Design review of a minibinder against ParE toxin

The binder covers a surface formed by two helices and the N-terminal strand of ParE, the toxin of a type II parDE toxin-antitoxin system from Opitutae. Charged side chains there border a stretch of hydrophobic ones.

Target sequence: MRIILRREAEIELIAAAQYYESIRPGLGAAFLNEAENAFGALVQFPAQWRVIQANVRRGLLRRFPYAFYYWEKIPREELEILSISHSKRHPLYWISRHES

Starting binder, a helical protein of 87 residues: MLEKLKEALKKLKELYEEMLANQGPSAFVFFLIRALRVVFTVIGDPETSKKAIDMALKMSDKSEEEKGKALFEELKKWLEEEIKKAQ

All structures and outcomes here are computed, from predictions assessed at the interface, and none is measured. Substitutions are always in the binder, and each mutant is compared with the template, the best design so far.

The first mutant has valine in place of Arg34, which forms a salt bridge with target Glu36, and asparagine in place of Leu57, which contacts target Ile11 and Arg7. Its predicted binding trails the template's by far. No reliable pose emerges, perhaps because a charge pair and a hydrophobic contact are removed together.

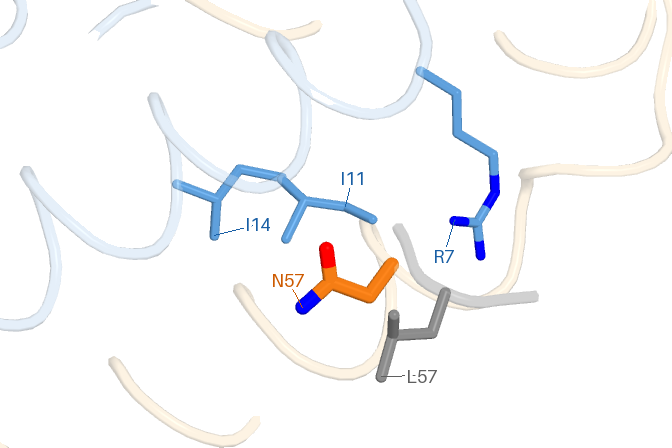
Asparagine in place of Leu57, overlaid on the earlier pose near target Arg7, Ile11 and Ile14, with the old side chain gray, the new one orange and target residues blue. Dashes in these pictures mark polar contacts in a single prediction; the text counts only contacts that most of the models share.

Next come lysine in place of Arg34, the partner of target Glu36, and tyrosine in place of Ser60, a loop residue against target Arg7. This mutant is predicted to bind worse. Lysine keeps the salt bridge, while tyrosine only grazes Arg7. Either lysine's fewer hydrogen-bond donors or the ring's bulk could be responsible.

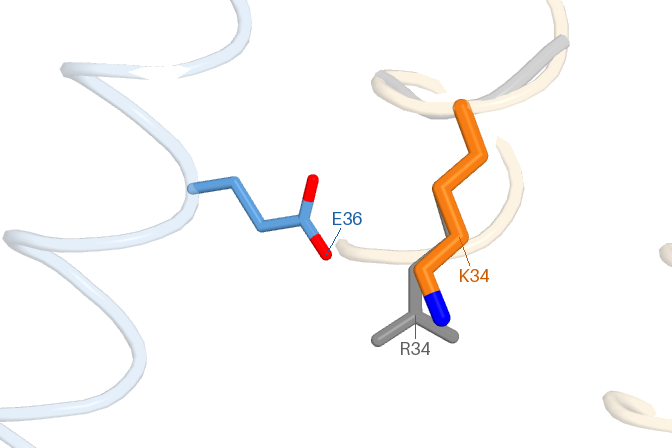
Lysine in place of Arg34, beside target Glu36.

Phenylalanine in place of Val39 and glutamine in place of Glu82 alter two positions with no consistent target contact. The pair may make the binder far more potent, by prediction, and this mutant becomes the template. Neither new residue engages the target, and binder Val29 loses target Ile4, so the contacts do not explain the gain.

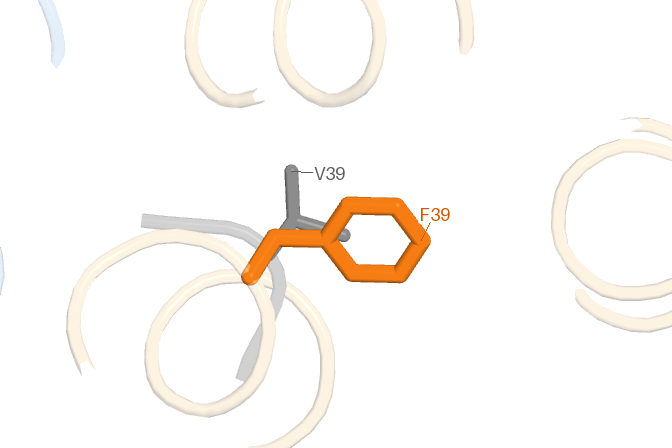
Phenylalanine in place of Val39, with no target residue near enough to draw.

Isoleucine in place of Val29, which rests on target Ile3, Leu5 and Phe39, is paired with leucine in place of Lys50, which brushes target Gln18. Modelled binding appears greatly diminished. Leu50 settles against Gln18, but Ile29 misses Phe39 and binder Ile53 loses target Ile14. The new side chains may disturb the packing in this pose.

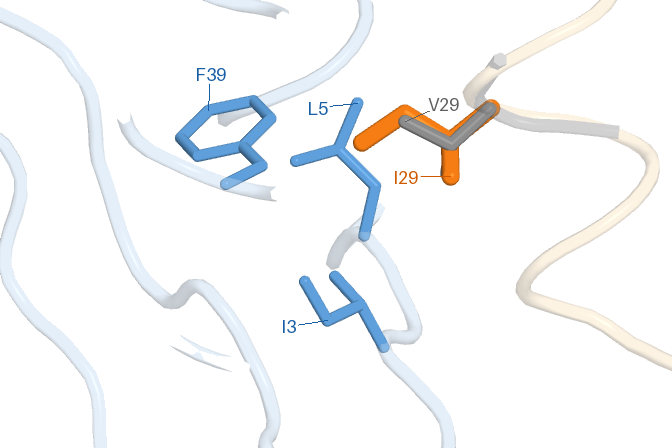
Isoleucine in place of Val29, near target Ile3, Leu5 and Phe39.

Another mutant carries valine in place of Ile33, which sits among target Leu13, Leu32, Glu36 and Phe39, and leucine in place of Ile53, which meets target Ile14 and Gln18. Predicted binding falls far behind the template's. Leu53 keeps both partners, whereas Val33 loses Leu13 and Phe39, suggesting that valine is too short for this hydrophobic patch.

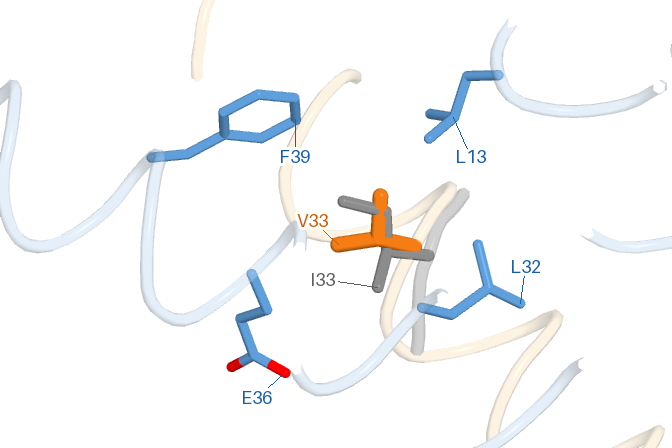
Valine in place of Ile33, among target Leu13, Leu32, Glu36 and Phe39.

Lysine in place of binder Leu32, which lies against target Ile14, comes with alanine in place of Ser60, now hydrogen-bonded to target Glu10. The mutant is expected to bind much worse. Lys32 forms a salt bridge with Glu10, and the Ala60 backbone bonds to target Arg7. These probably fail to repay the lost hydrophobic contact and serine hydrogen bond.

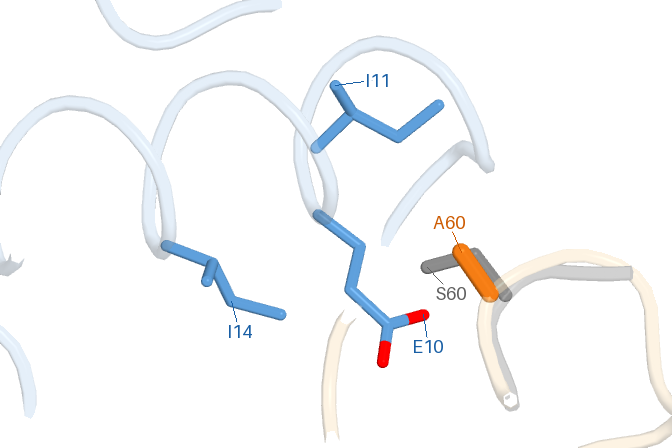
Alanine in place of Ser60, near target Glu10, Ile11 and Ile14.

Threonine in place of Val29 and valine in place of Ile53 change the residues facing target Ile3, Leu5 and Phe39, and target Ile14 and Gln18, respectively. They leave the binder about equally potent in the prediction. Thr29 retains only Leu5, and Val53 keeps both partners. New contacts, from binder Leu32 to target Glu10 and from the Ser60 backbone to target Arg7, may compensate.

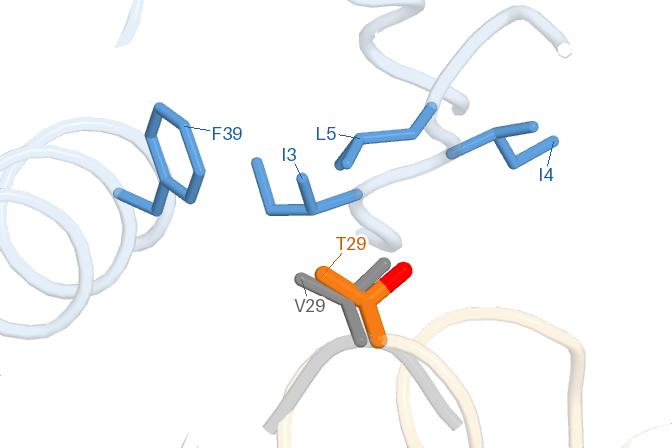
Threonine in place of Val29, near target Ile3, Ile4, Leu5 and Phe39.

With methionine in place of Leu36, which touches target Leu32, and serine in place of Ala56, which touches target Ile14, computed binding appears sharply reduced. Met36 contacts Ile14 instead of Leu32, and the Ser56 backbone bonds to target Arg7. Both original nonpolar contacts are gone, and a hydroxyl may suit the neighborhood of Ile14 poorly.

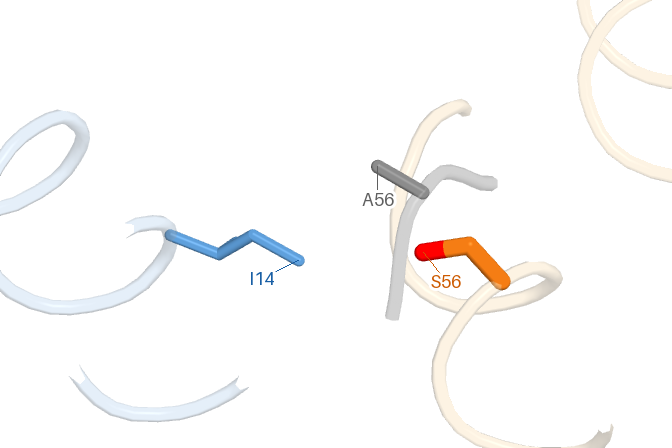
Serine in place of Ala56, beside target Ile14.

Methionine in place of Ile33, on the patch around target Leu13 and Phe39, accompanies arginine in place of Ser60, the hydrogen-bond partner of target Glu10. Predicted binding resembles the template's. Met33 keeps all the old contacts and adds target Ala35, while Arg60 only skims target Arg7. This fits the idea that position 33 needs hydrophobic reach more than one exact shape.

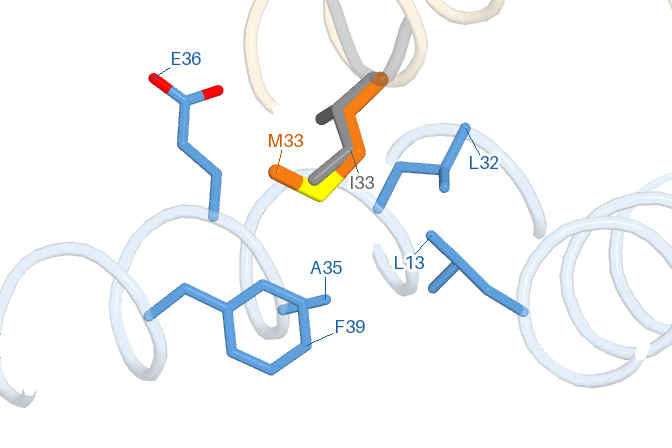
Methionine in place of Ile33, among target Leu13, Leu32, Ala35, Glu36 and Phe39.

Leucine in place of Phe28 and valine in place of Lys50 replace residues in marginal contact with target Glu10 and Gln18, respectively. The mutant is modelled to bind about the same. Leu28 has no lasting partner, and Val50 meets target Ile14 and Gln18. Gains and losses elsewhere may cancel: binder Leu36 picks up Ile14, for example, as binder Leu32 lets it go.

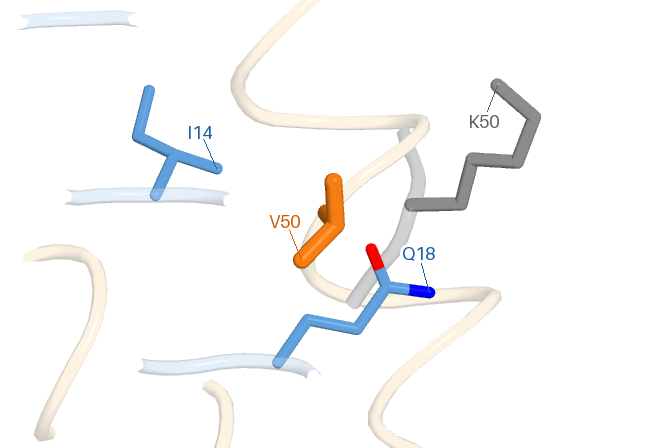
Valine in place of Lys50, near target Ile14 and Gln18, with the old binder overlaid on the new pose.

Serine in place of Asp61 and leucine in place of Lys67 change residues that form salt bridges with target Arg7 and Glu10, respectively. The pair is predicted to render the binder far less potent. Ser61 makes no stable contact, and Leu67 barely reaches either target residue. Losing both charge pairs is the likely cost, though their shares cannot be separated.

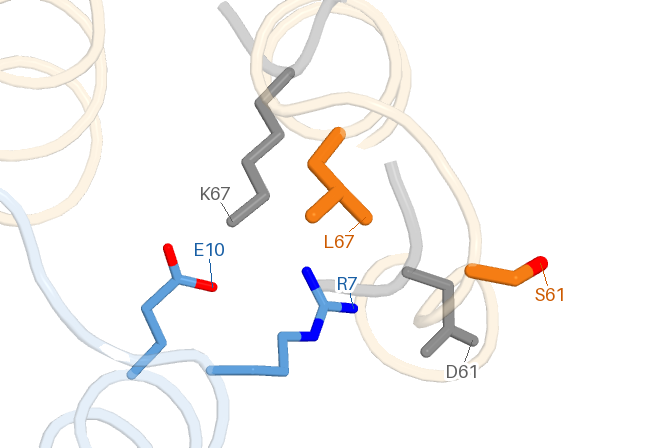
Leucine in place of Lys67 and serine in place of Asp61, near target Arg7 and Glu10.

Isoleucine in place of Val29, the neighbor of target Ile3, Leu5 and Phe39, returns with glutamine in place of Phe40, whose ring lies among target Ala17, Glu21, Gly28, Ala29 and Leu32. Predicted binding appears enhanced, and this mutant becomes the template, retaining Phe39 and Gln82 in the binder.

The pose shifts. Ile29 now meets target Glu10, Leu13 and Ile14, and Gln40 hydrogen-bonds to the backbone of target Gly26. Binder Phe30 takes over target Ile3 and Leu5, and binder Ser26 bonds to the Leu5 backbone. Since Ile29 also appeared in a much weaker mutant, any benefit from it probably depends on its companion substitution and the new pose.

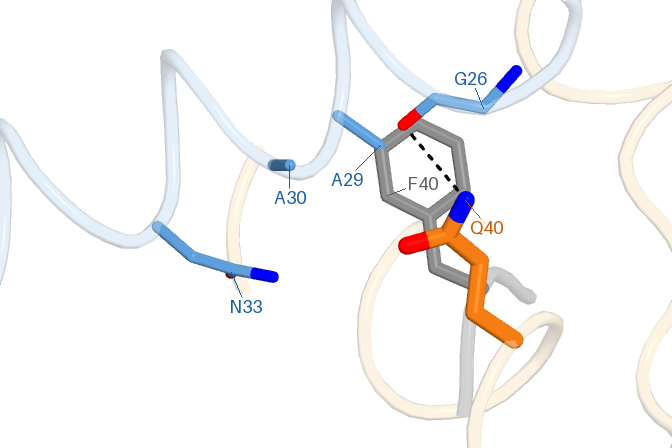
Glutamine in place of Phe40, near target Gly26, Ala29, Ala30 and Asn33, with the old binder overlaid on the new pose.

The next mutant has glutamine in place of both Pro46, which touches target Pro25, and Leu57, now against target Ile14 and Ala15. Its computed binding is close to the template's. Gln46 keeps Pro25 and Gln57 contacts target Gln18, while binder Gln40 loses its bond to target Gly26. That bond may therefore be dispensable.

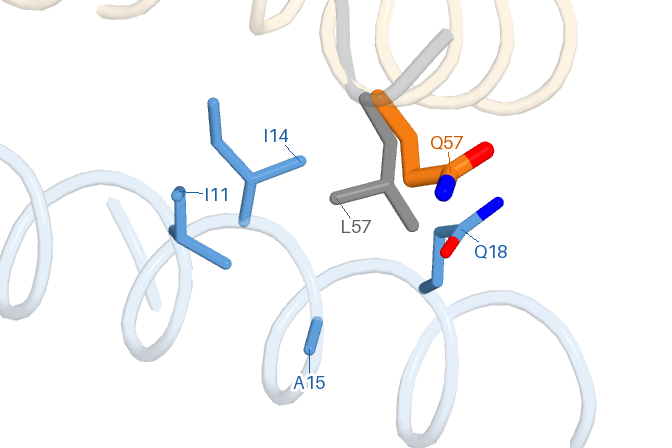
Glutamine in place of Leu57, near target Ile11, Ile14, Ala15 and Gln18.

Glutamate in place of Lys13, which has no regular target partner, joins glycine in place of Asp61, now only glancing off target Arg7. The mutant is expected to bind about as well. Neither position's contacts change, and Asp61 presumably has little to lose without its earlier salt bridge.

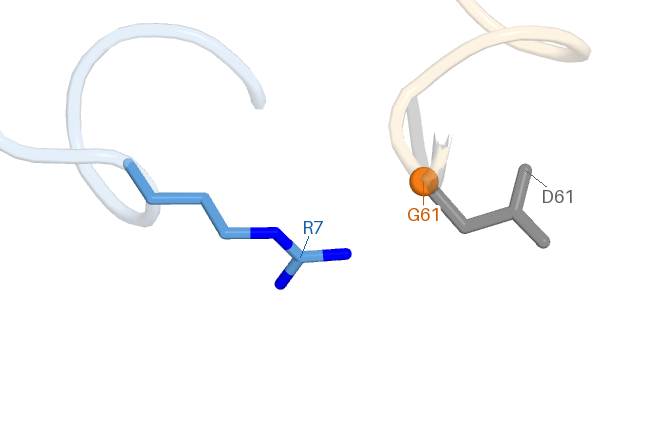
Glycine in place of Asp61, beside target Arg7.

Serine in place of Arg34, still paired with target Glu36, is combined with tyrosine in place of Leu36, now against target Ala29. These may make the binder far less potent, according to the model. Tyr36 hydrogen-bonds to target Glu21 and meets target Gly28, Ala29 and Leu32, but Ser34 loses Glu36, as does binder Phe30. The missing salt bridge is a plausible cause, though the larger ring may also disrupt its neighbors.

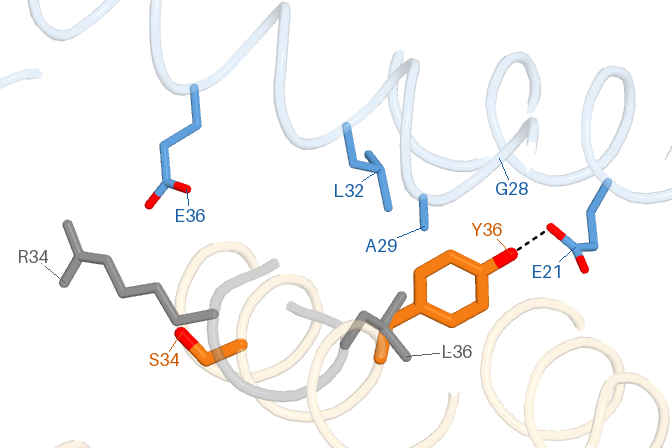
Tyrosine in place of Leu36 and serine in place of Arg34, near target Glu21, Gly28, Ala29, Leu32 and Glu36.

Leucine in place of Ile53, which now spans target Ala17, Gln18, Glu21, Gly28 and Leu32, comes with isoleucine in place of Asp61, at the fringe of target Arg7. Predicted binding appears essentially unaffected. Leu53 gives up Gly28 and Leu32, and Ile61 stays peripheral. Binder Leu32 regains target Ile14, which may help offset the loss.

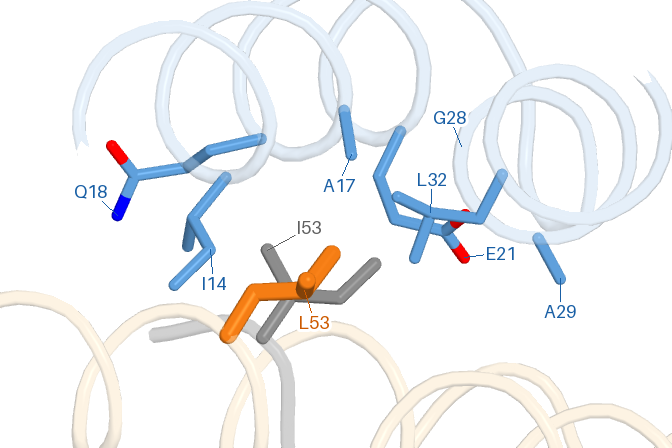
Leucine in place of Ile53, among target Ile14, Ala17, Gln18, Glu21, Gly28, Ala29 and Leu32.

The best design overall carries Ile29, Phe39, Gln40 and Gln82. It has a confidently modelled interface and is predicted to bind far better than the starting binder.

Final sequence: MLEKLKEALKKLKELYEEMLANQGPSAFIFFLIRALRVFQTVIGDPETSKKAIDMALKMSDKSEEEKGKALFEELKKWLEEQIKKAQ

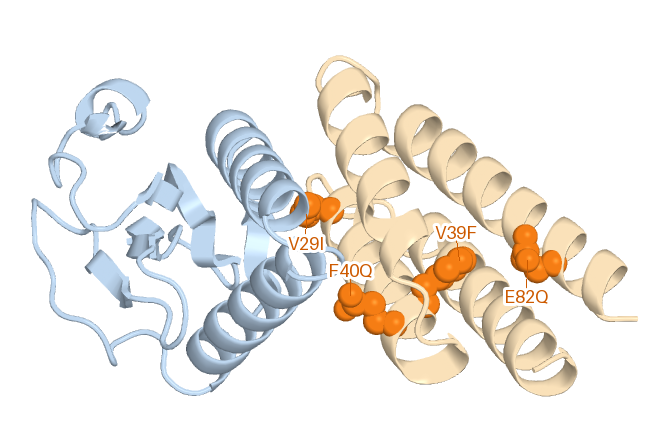
The final complex, with the target pale blue, the binder pale orange and the side chains that differ from the start as orange spheres.

The predictions favor a hydrophobic center flanked by charge pairs. In the final pose, binder Ile29 and Phe30 cover target Leu13, Ile14, Ile3 and Leu5, Ile33 meets target Leu32, Leu36 and Ala56 touch target Ala29 and Ile14, and an aliphatic residue at 53 lies between the target helices. At the edges, binder Arg34 and Arg37 pair with target Glu36, and Lys67 with target Glu10. Binder Ser26 and Gln40 supply hydrogen bonds to the target backbone, while positions 13, 46, 57 and 61 accept the changes tried in this pose.

Because substitutions came in pairs, the cautions are inferences. The predictions favor keeping arginine at binder position 34, lysine at 67 and leucine at 36, and they count against shortening Ile33 or putting polar groups at 32 and 56 near target Ile14. They also favor retaining Phe39 and Gln82 together, although neither holds a contact with the target.